Q: A loop glutamate stands out at this site on a bacterial core-binding (CB) domain-containing protein. How does the 86-residue minibinder meet it?

Target: MKPTEDWIKDWRYGVDPNLEKSVSEGLIEIFKDFWLWANLDTKSKSTQQRYSAALHALGGYLIEQIGNSTIYSGTTQDFLAGYIDAGEGPLIYQDNEGWQNELDTVCRKLYKYLGSQC

Starting binder: MSEERIRRLFSLENRERIARRAVEALGDDASPSDRKKAERFVRNVLVPYFYAALGGVPFDLSRYDGLPEAMRRALAIAVRIVEAEA

Predicted complex (target, then binder):
Amino acid sequence: MKPTEDWIKDWRYGVDPNLEKSVSEGLIEIFKDFWLWANLDTKSKSTQQRYSAALHALGGYLIEQIGNSTIYSGTTQDFLAGYIDAGEGPLIYQDNEGWQNELDTVCRKLYKYLGSQC
Amino acid sequence: MSEERIRRLFSLENRERIARRAVEALGDDASPSDRKKAERFVRNVLVPYFYAALGGVPFDLSRYDGLPEAMRRALAIAVRIVEAEA
Repeated sequence: MKPTEDWIKDWRYGVDPNLEKSVSEGLIEIFKDFWLWANLDTKSKSTQQRYSAALHALGGYLIEQIGNSTIYSGTTQDFLAGYIDAGEGPLIYQDNEGWQNELDTVCRKLYKYLGSQC
Repeated sequence: MSEERIRRLFSLENRERIARRAVEALGDDASPSDRKKAERFVRNVLVPYFYAALGGVPFDLSRYDGLPEAMRRALAIAVRIVEAEA
């Protein structure tokens, strides 16, 4: 349920394997720290599943973009922040407004977490 | 396009501005709902677009061929706006 290194296997696109692995490891570390910061272990199973699914989808989307980009600032945190800094996540579920809204809610909280670490 | 110009355009403010201009160019051909969706879509996609530009990697617009016309048109216009301003 909570983020684990096992998620990295789902994020292997093969375009730049070394960069994909490096950024995936950084994302997992950020997501684990976020999970603790948000006290998600104390939430209902339903809430944990929504956050888990959103973070997994966000990570996969970000790694998929590596084939079309280089990390702007050279850090995984800055790369992530650029995709969620508008108070929403990337458009992943264009045909499912409910799923997209759930993703956006998680991304808003994640962005608040990133700002709290300044 | 230079790295300095890309970094300047990459700001949230500029991504929002470019997306708004691109959607405005659609005019009445798109419903208010479709324009809102297209504006959000363009703002989101400009992020990987600019990262691709920073990496010197061509950005493949064909990955969006299955999306609604308003989104595809707005994205194409946004790319032209970026190229004109870079």

A: That is target E88, which forms salt bridges with binder R40 and R43 on helix 3. All structures here are modelled, so every effect on binding is a prediction. Residues belong to the binder unless marked as the target's.

Q: Can I order R8→A + L67→E + M71→L without losing binding? R8 in helix 1 has no steady contact, loop residue L67 grazes target Q94, and M71 in helix 4 rests on target L91.

A: Yes, predicted binding improves greatly, and this becomes the parent sequence. E67 hydrogen-bonds to target Q94, L71 brushes target L91 and Q94, and A8 stays clear. A polar partner plausibly suits the glutamine, though no edit is isolated.

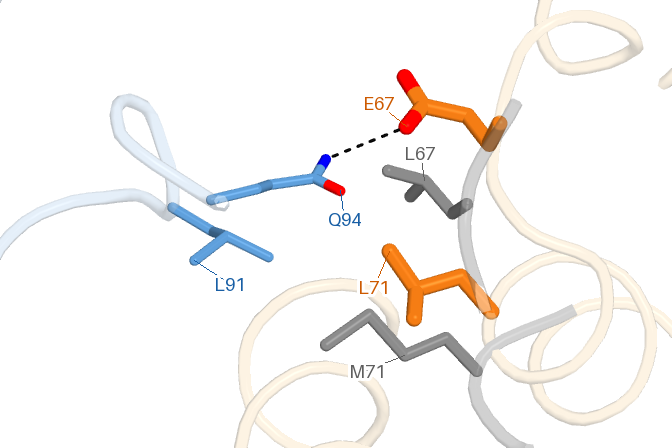
M71→L + L67→E near target L91 and Q94, with old side chains gray, new ones orange and target residues blue. Each close-up shows one of several predicted models, with close polar atoms joined by dashes; some don't hold up in repeat predictions, and the text doesn't count them.

Q: Does L12→K + P68→Q + L71→S sacrifice binding strength? L12 in helix 2 lies against target D85 and A86, while loop residue P68, like L71, grazes target Q94.

A: Yes, predicted strength falls sharply. No reliable pose emerges, so the loss of nonpolar surface is only a possible cause.

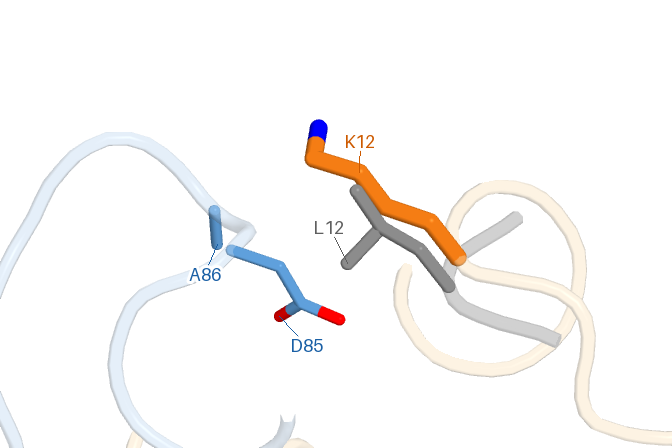
L12→K overlaid on the parent pose, near target D85 and A86.

Q: Is K37→Y + N44→V + V47→F a gain-of-binding candidate? Along helix 3, K37 and N44 hydrogen-bond to the backbone of target Q94 and L91 respectively, and V47 meets target Y83.

A: No, a large loss is predicted, with no dependable pose. Valine cannot make asparagine's side-chain hydrogen bond, and phenylalanine may be too bulky.

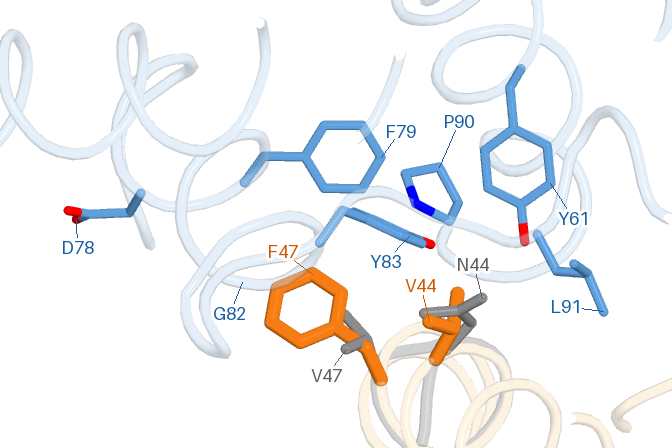
N44→V + V47→F near target Y83, P90 and L91.

Q: How does K37→R + V57→A + R63→D compare with the parent sequence? K37 bonds to target Q94; in the loop, V57 touches target I71 and R63 bonds to the backbone of target N68.

A: It falls far short in predicted affinity. Its placement is uncertain, but aspartate lacks arginine's reach and hydrogen-bond donors, which may matter.

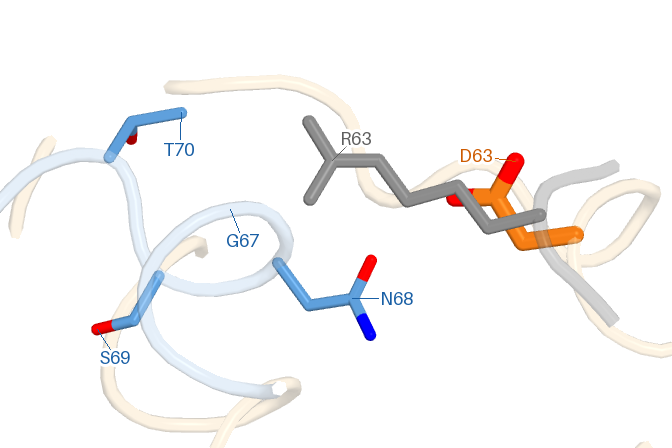
R63→D near target G67, N68 and S69.

Q: Does R15→H + P48→S + R63→T strengthen binding? R15 in helix 2 pairs with target D85, P48 in helix 3 meets target Y83, and R63 holds target N68.

A: No, modelled binding is much weaker, and the pose is unresolved. Histidine and threonine may be too short to replace the arginines.

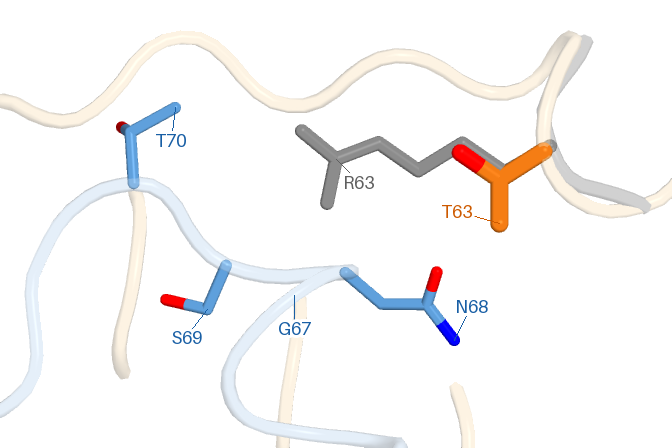
R63→T overlaid on the parent pose, near target N68 and S69.

Q: Is L12→H + K37→R + R43→K + Y64→H worth it? L12 touches target D85, K37 target Q94 and R43 target E88; loop residue Y64 skims target Q65 and N68.

A: Probably not; binding is predicted to fall steeply. Both basic swaps keep their charge, and without a trustworthy pose the cause stays open.

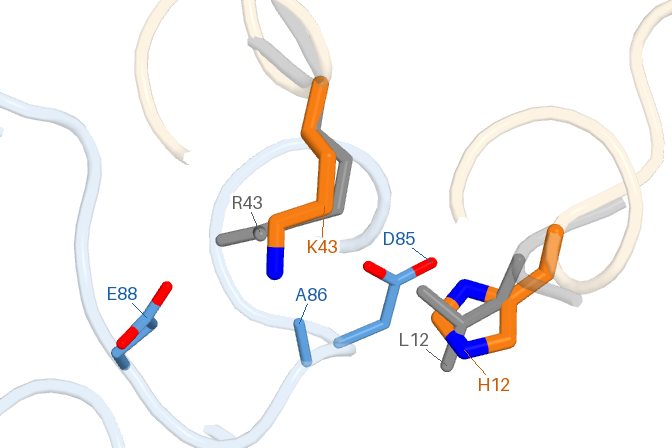
L12→H + R43→K overlaid on the parent pose, near target D85, A86 and E88.

Q: Can I safely order P32→E + V47→L + R63→D + L71→Q? P32 in helix 3 has no steady contact, V47 meets target Y83, R63 holds target N68, and L71 brushes target L91.

A: No, expected binding drops heavily. No clear pose forms; losing arginine's bond to the target backbone is one suspect.

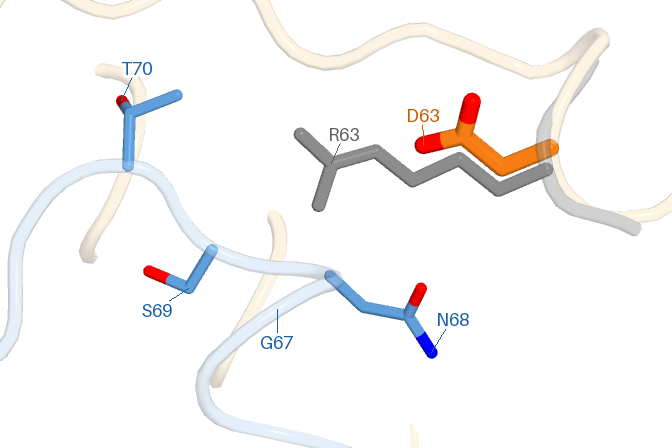
R63→D overlaid on the parent pose, near target G67 and N68.

Q: Does L12→P + P48→A + L61→P sacrifice strength? L12 rests on target D85 and A86, P48 on target Y83, and loop residue L61 has no steady partner.

A: No, predicted strength improves, making this the parent sequence. P12 grazes target D85, A48 skims target N68, S69 and Y83, and P61 stays clear. L54 gains contact with target Y72, while R15 loses its bond to the backbone of target G82. The binder may seat differently, but these contacts do not clearly explain the gain.

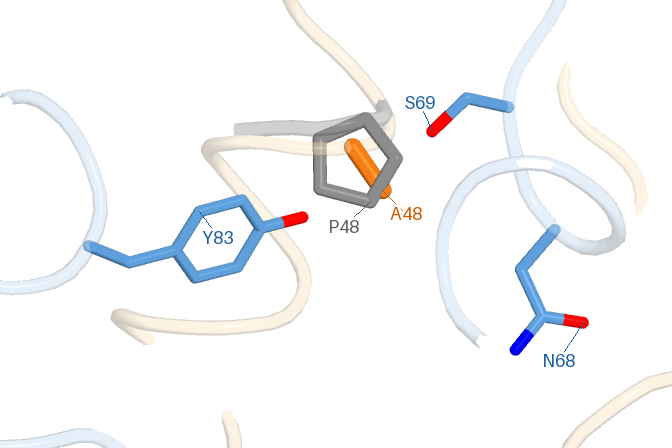
P48→A near target N68, S69 and Y83.

Q: Should N44→D + R63→M + Y64→R count as a gain of binding? N44 bonds to the backbone of target L91, R63 to target G67 and N68, and Y64 leans on target N68.

A: No, a large loss is computed, without a settled pose. Neither aspartate nor methionine has a side-chain hydrogen-bond donor, a plausible cost.

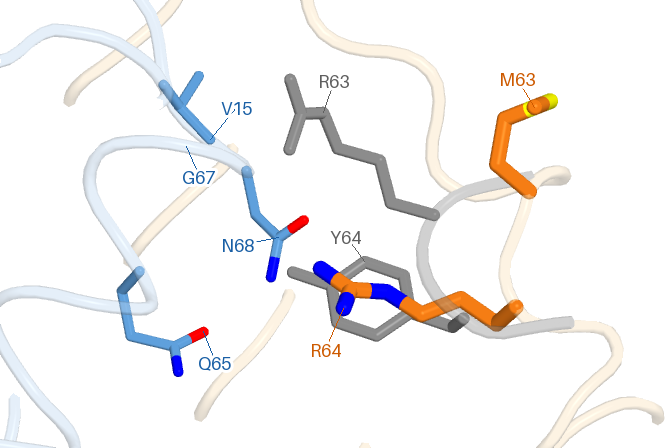
R63→M + Y64→R overlaid on the parent pose, near target G67 and N68.

Q: How does V47→M + A48→L + V57→I + R63→K compare? V47 sits against target G82 and Y83, A48 grazes target Y83, V57 skims target T70, and R63 holds target G67 and N68.

A: Its predicted affinity is far below the parent sequence's. The pose is uncertain, but extra bulk on helix 3 may crowd the interface.

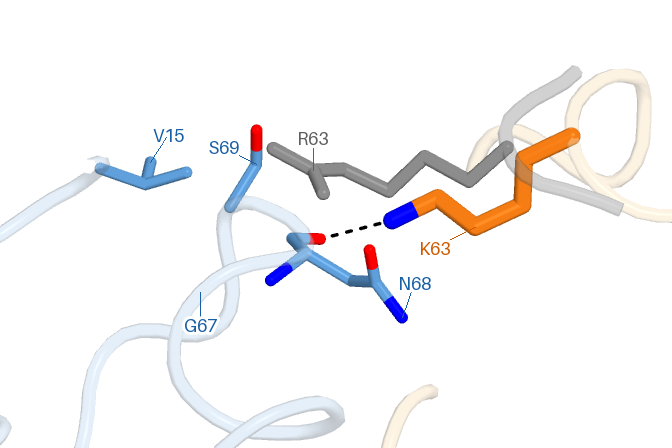
R63→K near target G67, N68 and S69.

Q: Does R43→E + V47→F + A48→K strengthen binding? R43 pairs with target E88, and the other two lie by target Y83.

A: No, predicted binding weakens greatly, with no convincing placement. Glutamate would probably repel target E88, and the larger side chains may fit poorly.

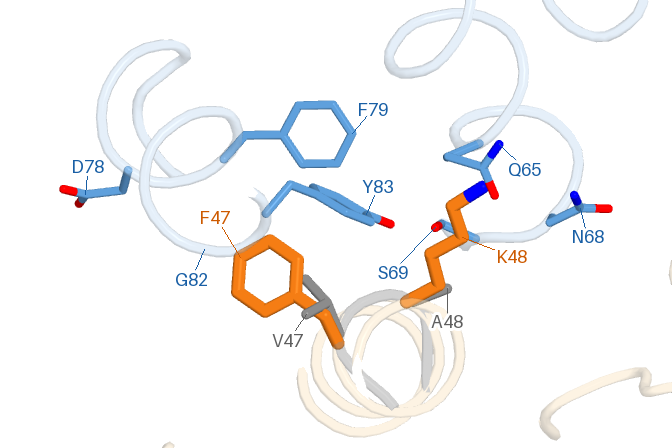
V47→F + A48→K overlaid on the parent pose, near target N68, G82 and Y83.

Q: Is P32→E + V47→L + V57→A + R63→D worth trying? P32 is free of the target, V47 meets target G82 and Y83, V57 skims target T70, and R63 bonds to target G67 and N68.

A: Probably not; a steep fall is predicted. The first three positions keep their contact pattern, but D63 merely brushes target N68, and R15 loses its salt bridge to target D85. Those missing polar links are the likeliest cause.

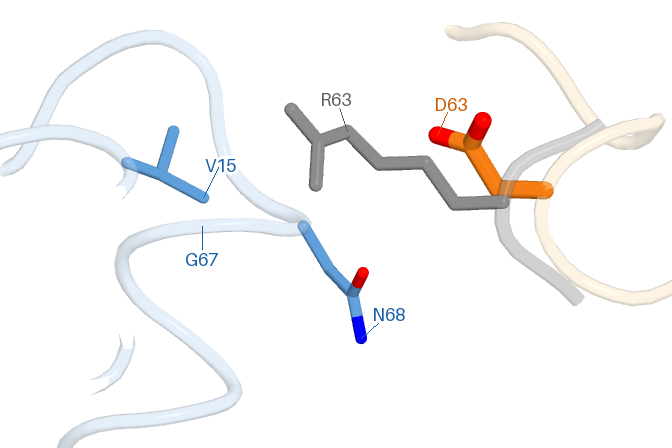
R63→D near target V15, G67 and N68.

Q: Can I order R15→K + E16→Q + F50→L + G55→A without losing binding? R15 pairs with target D85, its neighbour E16 lacks steady contact, as does F50 in helix 3, and G55 grazes target T70.

A: Yes, binding is expected to improve, and this becomes the parent sequence. K15 keeps the salt bridge and bonds to the backbone of target G82. Q16 brushes target A86, A55 meets target I71, and L50 stays clear. P12 settles against target D85, while L54 leaves target Y72. The added methyl group and less negative charge near an acidic patch may both help.

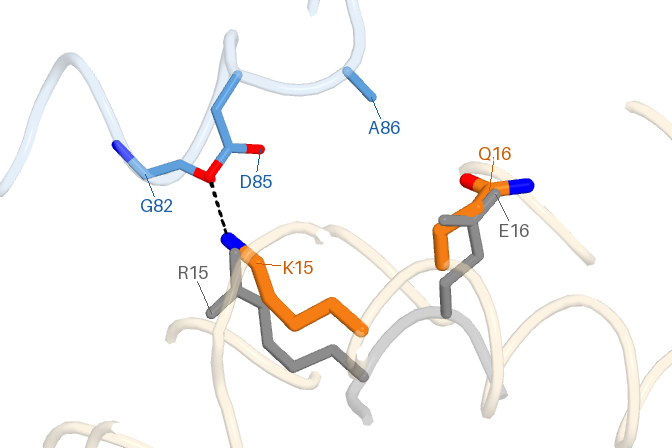
R15→K + E16→Q near target G82, D85 and A86.

Q: Does P12→Y + R43→W + N44→E + R63→M sacrifice strength? P12 touches target D85, R43 pairs with target E88, N44 bonds to target L91, and R63 to target N68 and S69.

A: Yes, a great deal in the prediction, and no pose is dependable. Removing positive charges and adding a negative one probably suits this acidic surface poorly.

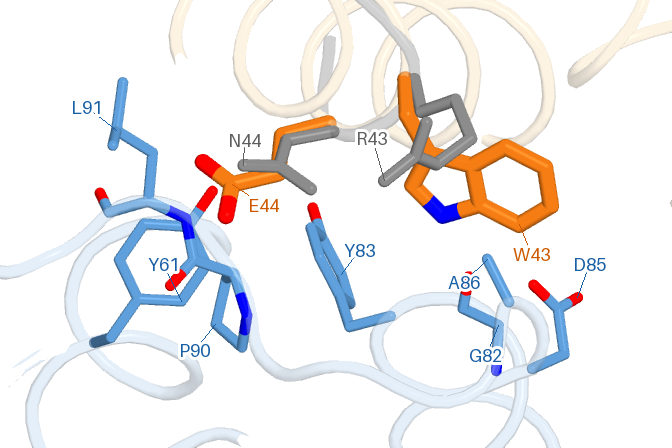
N44→E + R43→W overlaid on the parent pose, near target A86, P90 and L91.

Q: Is K37→E + A48→L + E67→W a gain-of-binding candidate? K37 and E67 hydrogen-bond to target Q94, and A48 grazes target T70 and Y83.

A: No, it loses predicted binding. E37 touches target L91, L48 reaches target Q65, and W67 covers target L91 and Q94. That packing apparently fails to repay the lost hydrogen bonds.

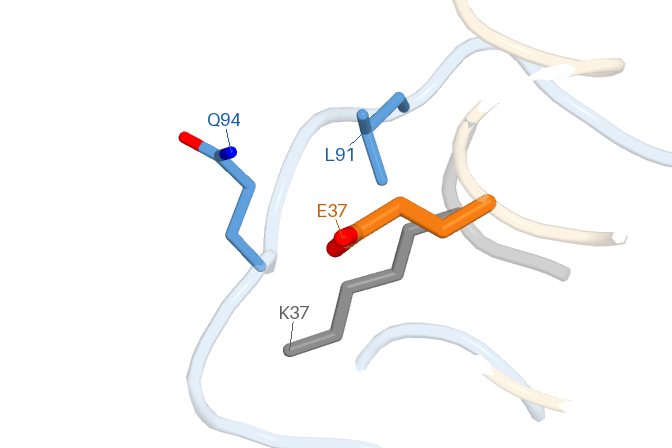
K37→E near target L91 and Q94.

Q: How does F41→Y + V47→M + R63→L + E67→F compare? F41 in helix 3 grazes target L91, V47 meets target G82 and Y83, R63 bonds to target N68 and S69, and E67 to target Q94.

A: It falls far short in computed affinity. Y41 and M47 keep similar contacts, but L63 only brushes target N68 and F67 target Q94, again pointing to lost hydrogen bonds.

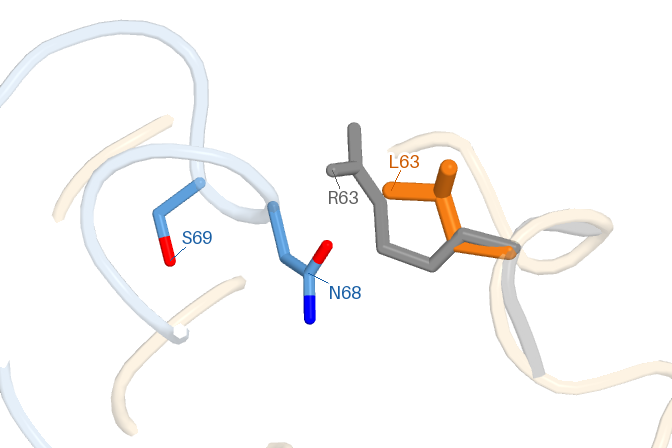
R63→L near target N68 and S69.

Q: Does R40→N + F41→I + V57→Q strengthen binding? R40 forms salt bridges with target E88 and D104, F41 grazes target L91, and V57 rests on target I71.

A: No, modelled binding is much weaker. N40 hydrogen-bonds to target E88, G89 and L91, I41 meets target L91, and Q57 keeps target I71. N44 switches its bond from target L91 to target Y61, and E67 loses its bond to target Q94. Neutral hydrogen bonds may not replace the salt bridges.

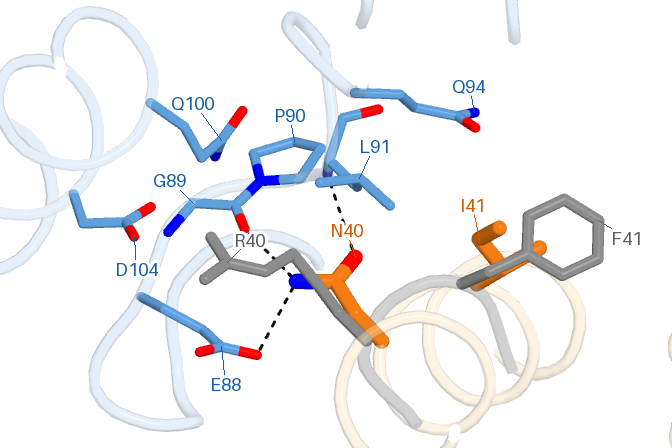
R40→N + F41→I near target E88, L91 and D104.

Q: Which design is best overall?

A: The one carrying R8→A + L67→E + M71→L, then L12→P + P48→A + L61→P, then R15→K + E16→Q + F50→L + G55→A. Its predicted binding is far better than the starting binder's, and its interface is confidently modelled.

Final binder: MSEERIRALFSPENKQRIARRAVEALGDDASPSDRKKAERFVRNVLVAYLYAALAGVPFDPSRYDGEPEALRRALAIAVRIVEAEA

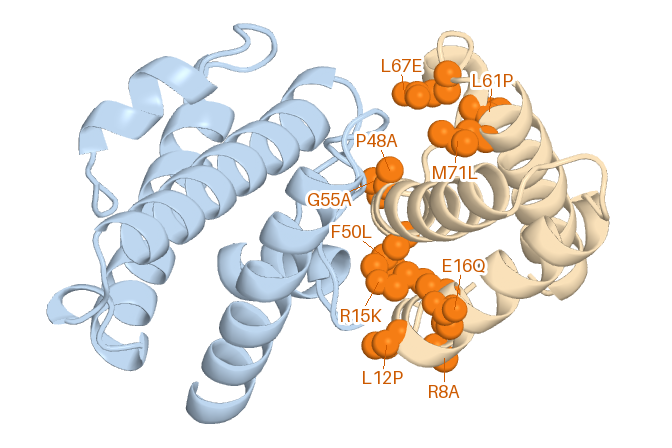
The final complex, with the target pale blue, the binder pale orange and changed side chains as orange spheres.

Q: What does this target want from a binder?

A: The predictions favor positive side chains facing its acids: R40 at target E88 and D104, R43 at target E88, and K15 at target D85. They also favor hydrogen-bonding partners for its loops: N44 at target L91, K37 and E67 at target Q94, and R63 around target N68. Compact V47 and A48 suit the surface by target Y83, while Y51, A55 and V57 cover target I71.

They disfavor replacing R63, even with lysine, enlarging positions 47 and 48, and putting acids at 37, 43 or 44. Every candidate combines several edits, so each single-position preference remains an inference.